Student: The target is a cupin type-2 domain-containing protein from Spirochaetota.

Target sequence: MDYSINENDVPWTPHPTGLDGVEMKKLRSKENGTFQESIALVKIERGALVPSHIHQKEDDNLYILAGSGKMKVADKLYELKKGVQITVPAGIQHEIFDITEELLIYDVFAPGTF

Starting binder sequence: SERDRRDALRILRVLAEAREEAEDPEIRREIEELMAKFRRALRNGEAPDPENIMEFFMLIEEVYGAPV

Computed backbone of the complex, before any changes:
């Protein structure tokens, strides 16, 4: 088991929902022995939209590494920029929009999901 | 709208792939039922129901895991 991974060795892949302008890198998953959480980088192009949705079982923890946009979590609106951290609890709907600079997100799901 | 039609067609394409990948027969059945709803919306010239979009995300999560 390798305890370290360099993101440069992980390819960007399309978002599984086929959303235009949304890609991900799976850094930690069942495939490399990580079962208690799942970890990815997510890249969202300027002008893309992640429609409102819910994760039924997982908390979705986002840390914004770069870019600019907005995120609605339940009835609350947040500005996204470098250094912002958002926790979306399981069952709470959220949407990412108004992306004015490409977003790069460190995304942790707990419990593990992929 | 034309965007609504493109979104529904994309969703149907993604659901068809997910159905093929799904291991659980119950999940496959749920995917097929949801595909019927999106096909109906296309036939009727209607925007996809937000509840069906939410279900789409949930089913993709069941097959591939939560992606965002």
């Amino acid at each position: 088991m390798d305890y370290s991974i360099n993101e440069n060795d992980v390819p960007w892949t399309p978002h599984p929902t086929g959303l235009d302008g949304v890609e991900m890198k799976k850094l930690r998953s069942k495939e490399n022995g990580t079962f208690q959480e799942s970890i990815a980088l997510v890249k969202i192009e300027r002008g893309a939209l992640v429609p409102s949705h819910i994760h039924q079982k997982e908390d979705d923890n986002l840390y914004i590494l770069a870019g600019s946009g907005k995120m609605k979590v339940a009835d609350k609106l947040y500005e996204l920029k470098k250094g912002v951290q958002i926790t979306v609890p399981a069952g709470i709907q959220h949407e990412i929009f108004d992306i004015t600079e490409e977003l790069l997100i460190y995304d942790v799901f707990a419990p593990g999901t992929f | 709208s034309e965007r609504d039609r493109r979104d529904a067609l994309r969703i149907l394409r993604v659901l068809a792939e997910a159905r093929e990948e799904a291991e659980d027969p119950e999940i496959r059945r749920e995917i097929e039922e949801l595909m019927a709803k999106f096909r109906r919306a296309l036939r009727n010239g209607e925007a996809p129901d937000p509840e069906n979009i939410m279900e789409f995300f949930m089913l993709i999560e069941e097959v591939y895991g939560a992606p965002v």

Tutor: All the structures and binding effects we discuss are computed predictions, not experimental findings.

Student: Say we engineer M54V into the binder in the first round. Gain, loss, or no real change in binding?

Tutor: No real change is predicted. The binder's Met54, in helix 3, rests against the target's Ile54, while the shorter valine only grazes target Ser52. That hydrophobic contact seems dispensable. The starting design remains the current lead.

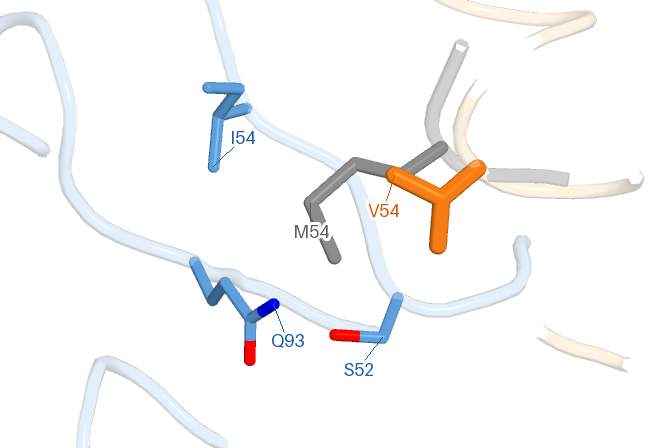
M54V near target Ser52 and Ile54, with the old side chain gray, the new one orange and target residues blue, as in all the close-ups. In every panel, a dashed line is a polar contact in that particular model; the text goes by what most predictions agree on, which may be fewer bonds.

Student: Does E61K compromise recognition of the target?

Tutor: Yes, predicted recognition is compromised. Glu61, in binder helix 3, hydrogen-bonds to target His55, despite the like charge of target Glu58 nearby. Lysine yields no reliable bound structure, so any explanation is tentative, but a hydrogen-bond acceptor for His55 may matter more than relieving that repulsion. Glu61 stays.

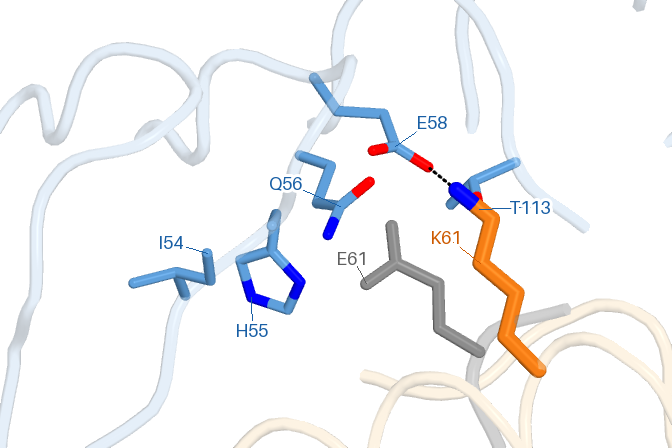
E61K with target His55, Gln56 and Glu58.

Student: Any binding benefit from V68Y?

Tutor: None. It's a predicted liability. Val68 ends the binder's tail loop, touching target His15 and Val42 while its backbone hydrogen-bonds to His53 and His55. The tyrosine variant cannot be placed with confidence; perhaps the ring is too large for this recess. We keep valine.

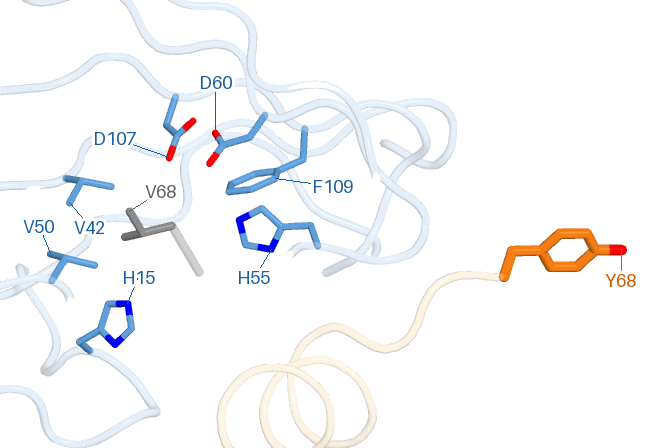
V68Y laid onto the earlier design's pose, among target His15, Val42, Val50 and His55.

Student: Suppose the next round brings F57P/E61D. Gain, loss, or no real change?

Tutor: No real change in predicted binding. Phe57, in binder helix 3, lies against target Thr17, Leu19, Pro51 and His53; proline keeps only His53. Asp61 preserves the hydrogen bond to target His55. Elsewhere, binder Glu62 gains a salt bridge to target Lys57, and binder Arg10 loses touch with target Leu19. Gains and losses may cancel, and neither substitution is carried forward.

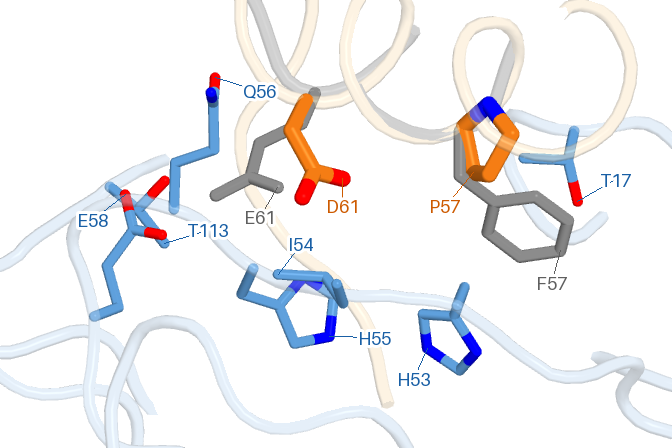
F57P/E61D with target Thr17, His53, His55 and Glu58.

Student: Does F57A/Y64L compromise recognition?

Tutor: Yes, it is predicted to. The binder gives up the Phe57 ring and also Tyr64, which sits against target Pro16 from helix 3. Losing both aromatic surfaces could weaken the fit, but there is no trustworthy pose, and we cannot apportion blame between the substitutions. Both are dropped.

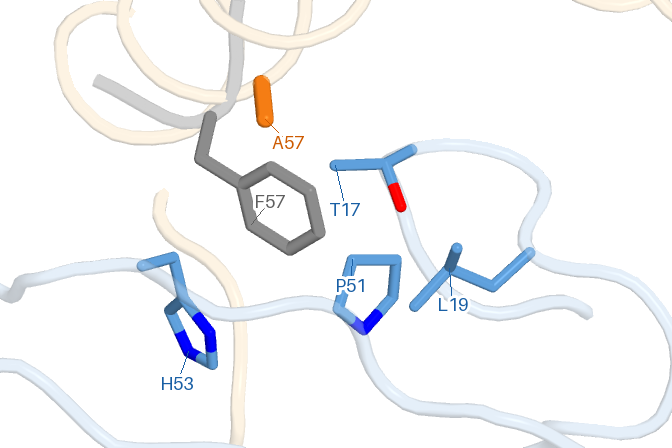
F57A with target Thr17, Leu19, Pro51 and His53.

Student: Any binding benefit from V68K?

Tutor: None. The model makes it a liability, again without a dependable bound structure. Lysine puts a long, charged chain where valine meets target His15 and Val42. Taken with tyrosine, this suggests that the site prefers something compact and nonpolar. The current lead stands.

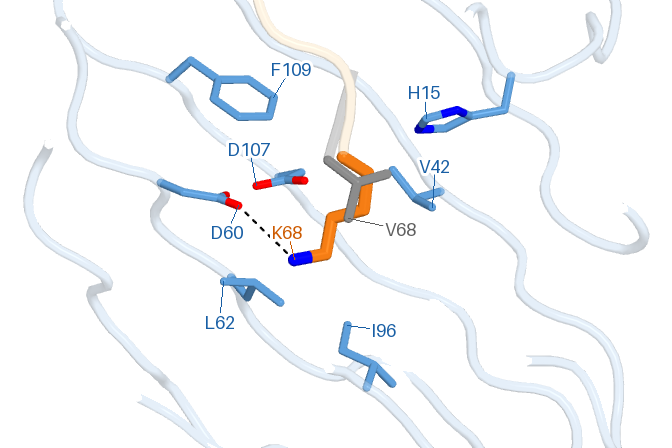
V68K with target His15, Val42, Asp60 and Asp107.

Student: Say we put in P67D. Gain, loss, or no real change?

Tutor: No real change is expected. Pro67, in the binder's tail, touches target His15 and Pro16. Aspartate keeps those and adds Met24, but brings its charge near target Asp107. Binder Val68 gains a backbone hydrogen bond to target His94, while losing its His55 bond and His15 contact. It looks like an even trade, so proline stays.

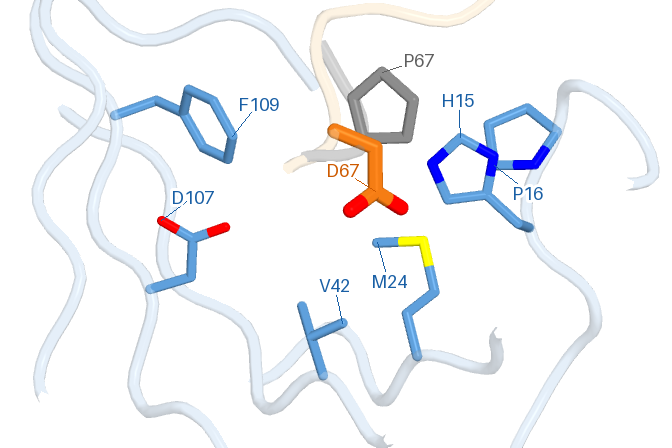
P67D with target His15, Pro16, Met24 and Asp107.

Student: Does F57W compromise recognition of the target?

Tutor: No, predicted recognition improves greatly. Tryptophan retains phenylalanine's contacts with target Thr17, Leu19 and His53, and exchanges Pro51 for His15. Its broader ring probably fills this histidine-lined hollow better. The tail adjusts too: binder Pro67 takes over the backbone hydrogen bond to target His55 from Val68, which also leaves His15. This becomes the current lead.

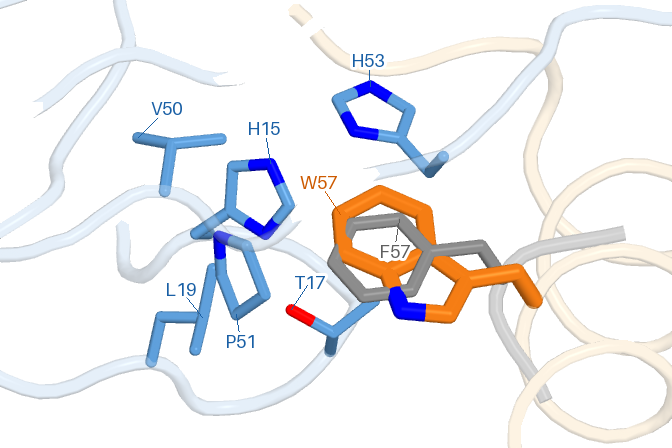
F57W with target His15, Thr17, Leu19 and His53.

Student: Any binding benefit from M58F/Y64R?

Tutor: Yes, a predicted benefit. In binder helix 3, Met58 touches target Gln56, and phenylalanine reaches Ile54 as well. Arg64 keeps tyrosine's contact with target Pro16 and adds a hydrogen bond to its backbone. Binder Glu62 pairs with target Lys57, and binder Pro67 gains Met24 and a backbone bond to His15, though binder Ala66 loses its hold on target His55, Phe109 and Thr113. The pair shares the credit, and both enter the current lead.

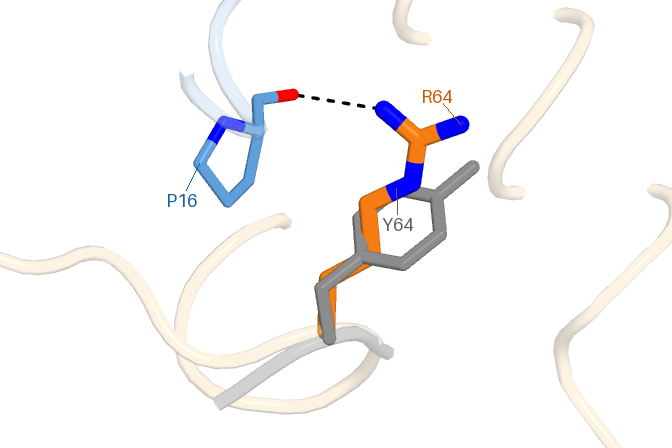
Y64R beside target Pro16.

Student: Now say we engineer in A66G. Gain, loss, or no real change?

Tutor: A predicted loss. Ala66, in the binder's tail, now only brushes the target. Glycine gains a backbone hydrogen bond to target Thr113, but the salt bridge to Lys57 disappears, as do the tail's contacts with target Phe114 and Ile96. Glycine's flexibility may loosen the loop. Alanine stays.

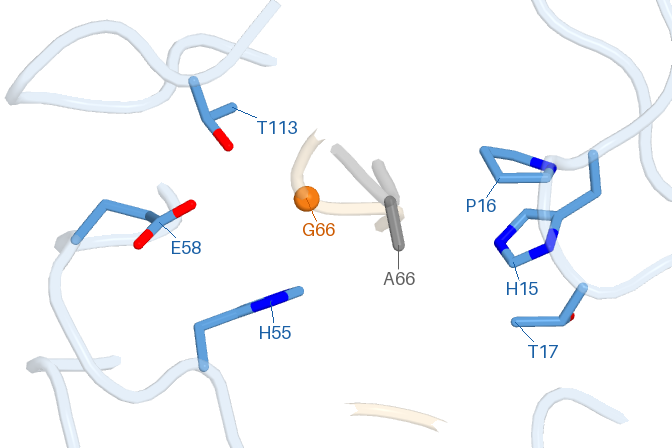
A66G with target His15, His55 and Thr113.

Student: Does I60T compromise recognition?

Tutor: No, predicted recognition is unaffected. From binder helix 3, isoleucine and threonine both lie against target Pro16 and Thr17. A smaller, more polar branched side chain apparently serves just as well. With nothing gained, the current lead keeps Ile60.

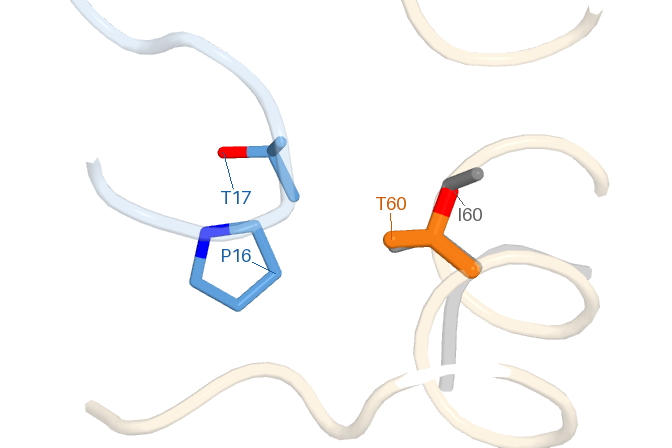
I60T beside target Pro16 and Thr17.

Student: Any binding benefit from G65S?

Tutor: None. It's a large predicted liability. Binder Gly65, just past helix 3, merely skims target Pro16 and Thr113. Serine meets target Phe114, and binder Val68 regains its backbone bond to His55, but binder Ile60, Pro67 and Val68 lose target Thr17, Phe114 and Val50, respectively. The turn into the tail may need a backbone shape that glycine adopts most easily. We keep glycine.

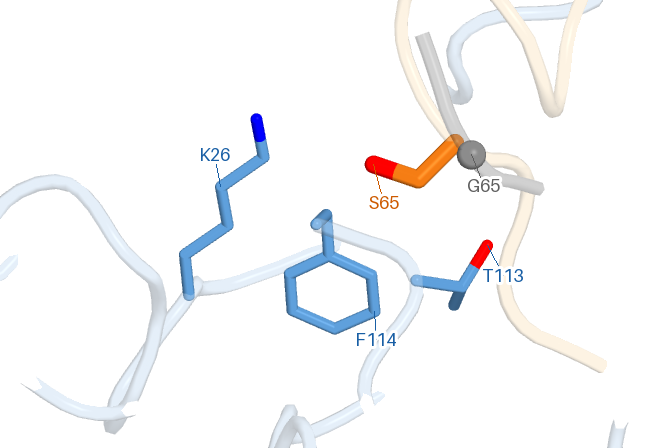
G65S with target Thr113 and Phe114.

Student: Say the next substitution is R64L. Gain, loss, or no real change?

Tutor: A loss, by the prediction. Leucine still touches target Pro16, but its side chain cannot donate a hydrogen bond to that backbone. Binder Pro67 picks up contact with target His15, which apparently doesn't compensate. This points to arginine's polar tip being useful, and Arg64 stays.

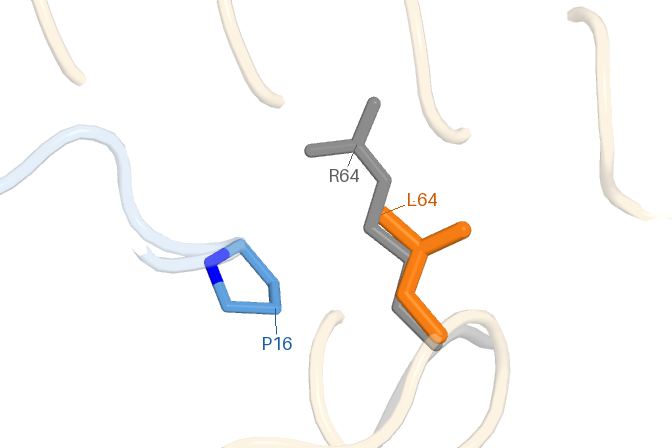
R64L beside target Pro16.

Student: Does P67V compromise recognition of the target?

Tutor: No, modelled recognition improves. Valine keeps proline's backbone hydrogen bond to target His15 and its contacts with Pro16, Met24 and Phe114, swapping Phe109 for closer contact with His15. Binder Ala66 recovers target His55, Phe109 and the backbone bond to Thr113, although binder Val68 leaves Ile96. Opening the proline ring may let the tail settle while staying hydrophobic. Val67 joins the current lead.

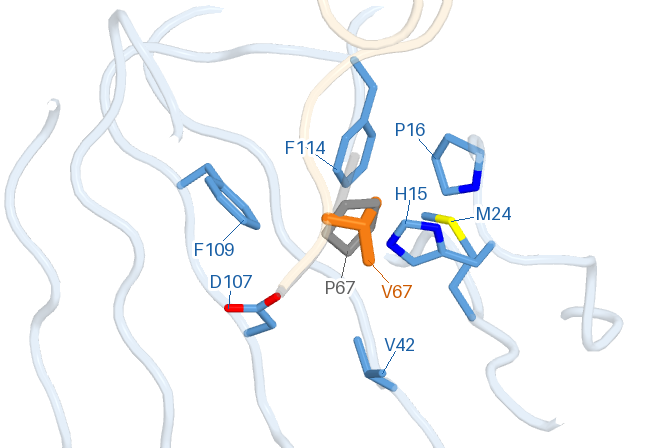
P67V with target His15, Pro16, Met24 and Phe114.

Student: Any binding benefit from F56H/F58L?

Tutor: None. Predicted binding is far worse. Binder Phe56, in helix 3, leans on target Thr17, which histidine hardly reaches. At binder position 58, phenylalanine contacts target Gln56 in the current lead, whereas leucine contacts Ile54. Reduced nonpolar coverage is a plausible cause, but either substitution could be responsible. Neither is kept.

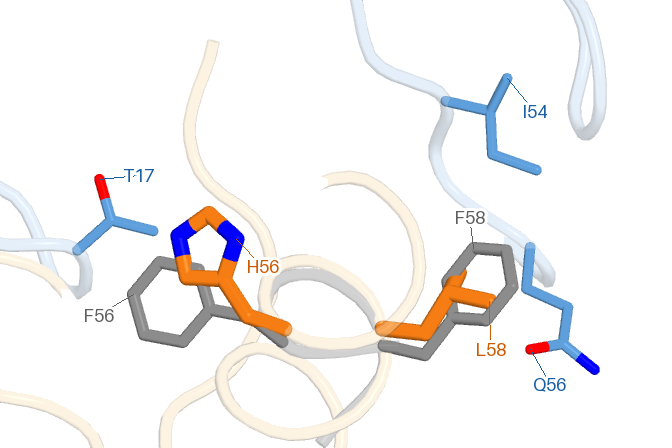
F56H/F58L with target Thr17, Ile54 and Gln56.

Student: Say we engineer in R10M. Gain, loss, or no real change?

Tutor: A large predicted loss. Arg10 reaches from binder helix 1 to hydrogen-bond with the target's Thr17 backbone and lie along Gly18 and Leu19. Methionine retains only Gly18. The tail also shifts: binder Val67 trades its backbone bond from target His15 to His55 and loses Phe114, while binder Val68 exchanges target Val50 for Leu62. Arginine probably anchors the target loop around Thr17, and it stays.

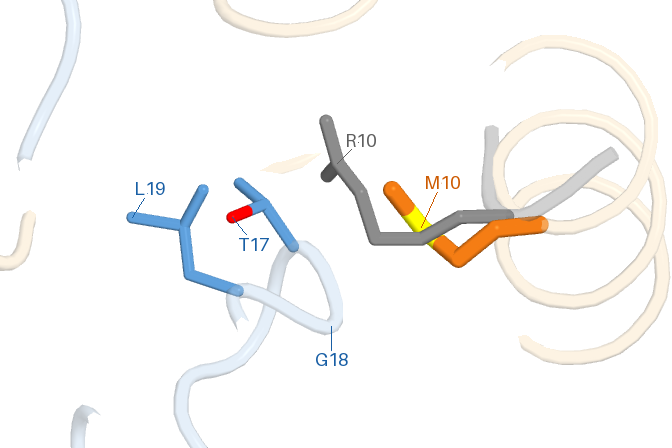
R10M with target Thr17, Gly18 and Leu19.

Student: Does A66I compromise recognition?

Tutor: No, recognition is essentially unaffected in the model. Isoleucine keeps alanine's contact with target His55 but loses Phe109 and Thr113, backbone bond included. Binder Glu61 also loses its hydrogen bond to His55. In return, binder Val67 exchanges target Pro16 for Val42 and Phe109, and binder Val68 regains Ile96. The tail seems to accommodate the bulk without profit, so Ala66 remains.

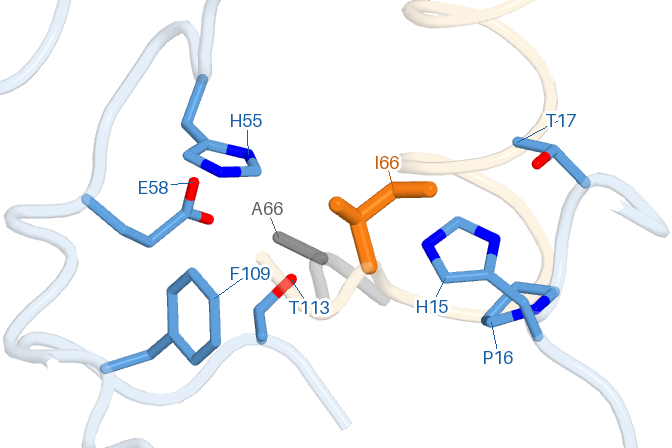
A66I with target His55, Phe109 and Thr113.

Student: Any binding benefit from R64F?

Tutor: None. It's a severe predicted liability. Like leucine, phenylalanine touches target Pro16 without hydrogen-bonding to its backbone. The tail's backbone bonds rearrange, binder Ile60 loses target Thr17, and binder Val67 loses Phe114. Both nonpolar replacements suggest that covering Pro16 is no match for bonding to it as well. Arginine stays.

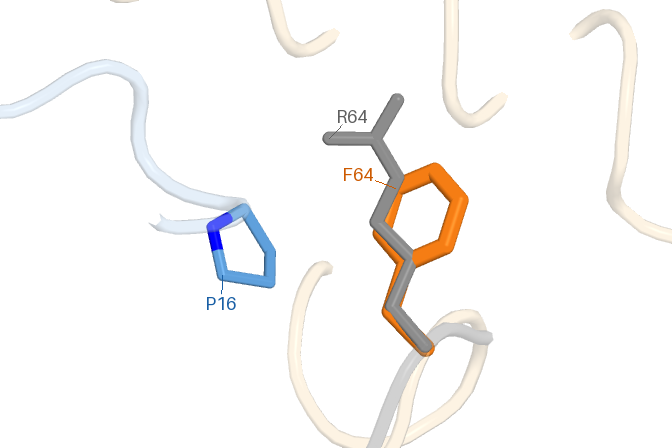
R64F beside target Pro16.

Student: Say we engineer in E61D alone. Gain, loss, or no real change?

Tutor: A predicted gain. Aspartate keeps glutamate's contact and hydrogen bond with target His55, and still sits near target Glu58. What's new is that binder Trp57 also touches His55, so the shorter acid may allow a snugger fit. Its earlier neutral showing came alongside F57P, in a different background. Asp61 enters the current lead.

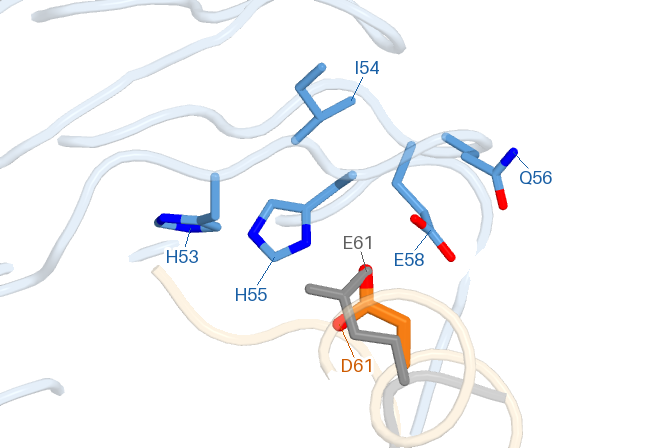
E61D with target His53, His55 and Glu58.

Student: Which design comes out best overall?

Tutor: That one, carrying F57W/M58F/E61D/Y64R/P67V. Its predicted binding is far better than the starting design's, and its interface is modelled with confidence.

Final binder sequence: SERDRRDALRILRVLAEAREEAEDPEIRREIEELMAKFRRALRNGEAPDPENIMEFWFLIDEVRGAVV

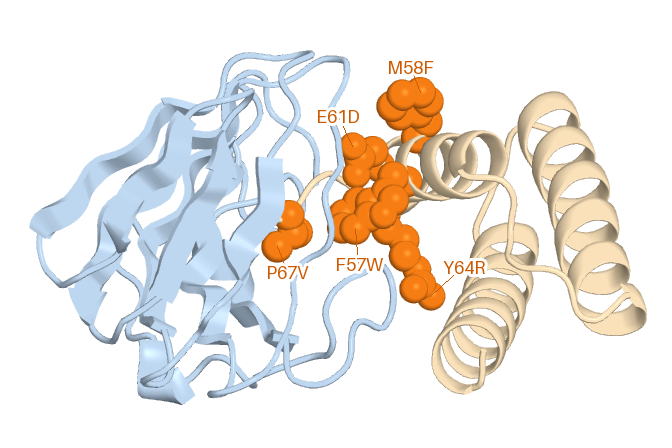
The whole final complex, with the target pale blue, the binder pale orange and side chains that differ from the start as orange spheres.

Student: So what does this target want from a binder?

Tutor: The predictions favor gripping the target loop from His15 to Leu19 together with the stretch from His53 to Lys57. Between them, a broad aromatic ring does best, with tryptophan at binder position 57. Arginines at binder positions 10 and 64 hydrogen-bond to the target backbone at Thr17 and Pro16. A short acid at binder position 61 suits target His55, and binder Glu62 pairs with target Lys57. Phenylalanines at binder positions 56 and 58 are favored too, though the evidence for each comes from paired substitutions.

In the binder's tail, the predictions favor glycine at 65, alanine or isoleucine at 66, and compact valines at 67 and 68. The valines meet target Met24, Phe114, Val42 and Val50, while their backbone hydrogen-bonds to the target's histidines and Asp107. Binder positions 54 and 60 tolerate the smaller residues tried.

The changes to avoid in the binder, by these predictions, are nonpolar replacements for either arginine, lysine at 61, serine at 65, glycine at 66, and a bulky or positively charged side chain at 68.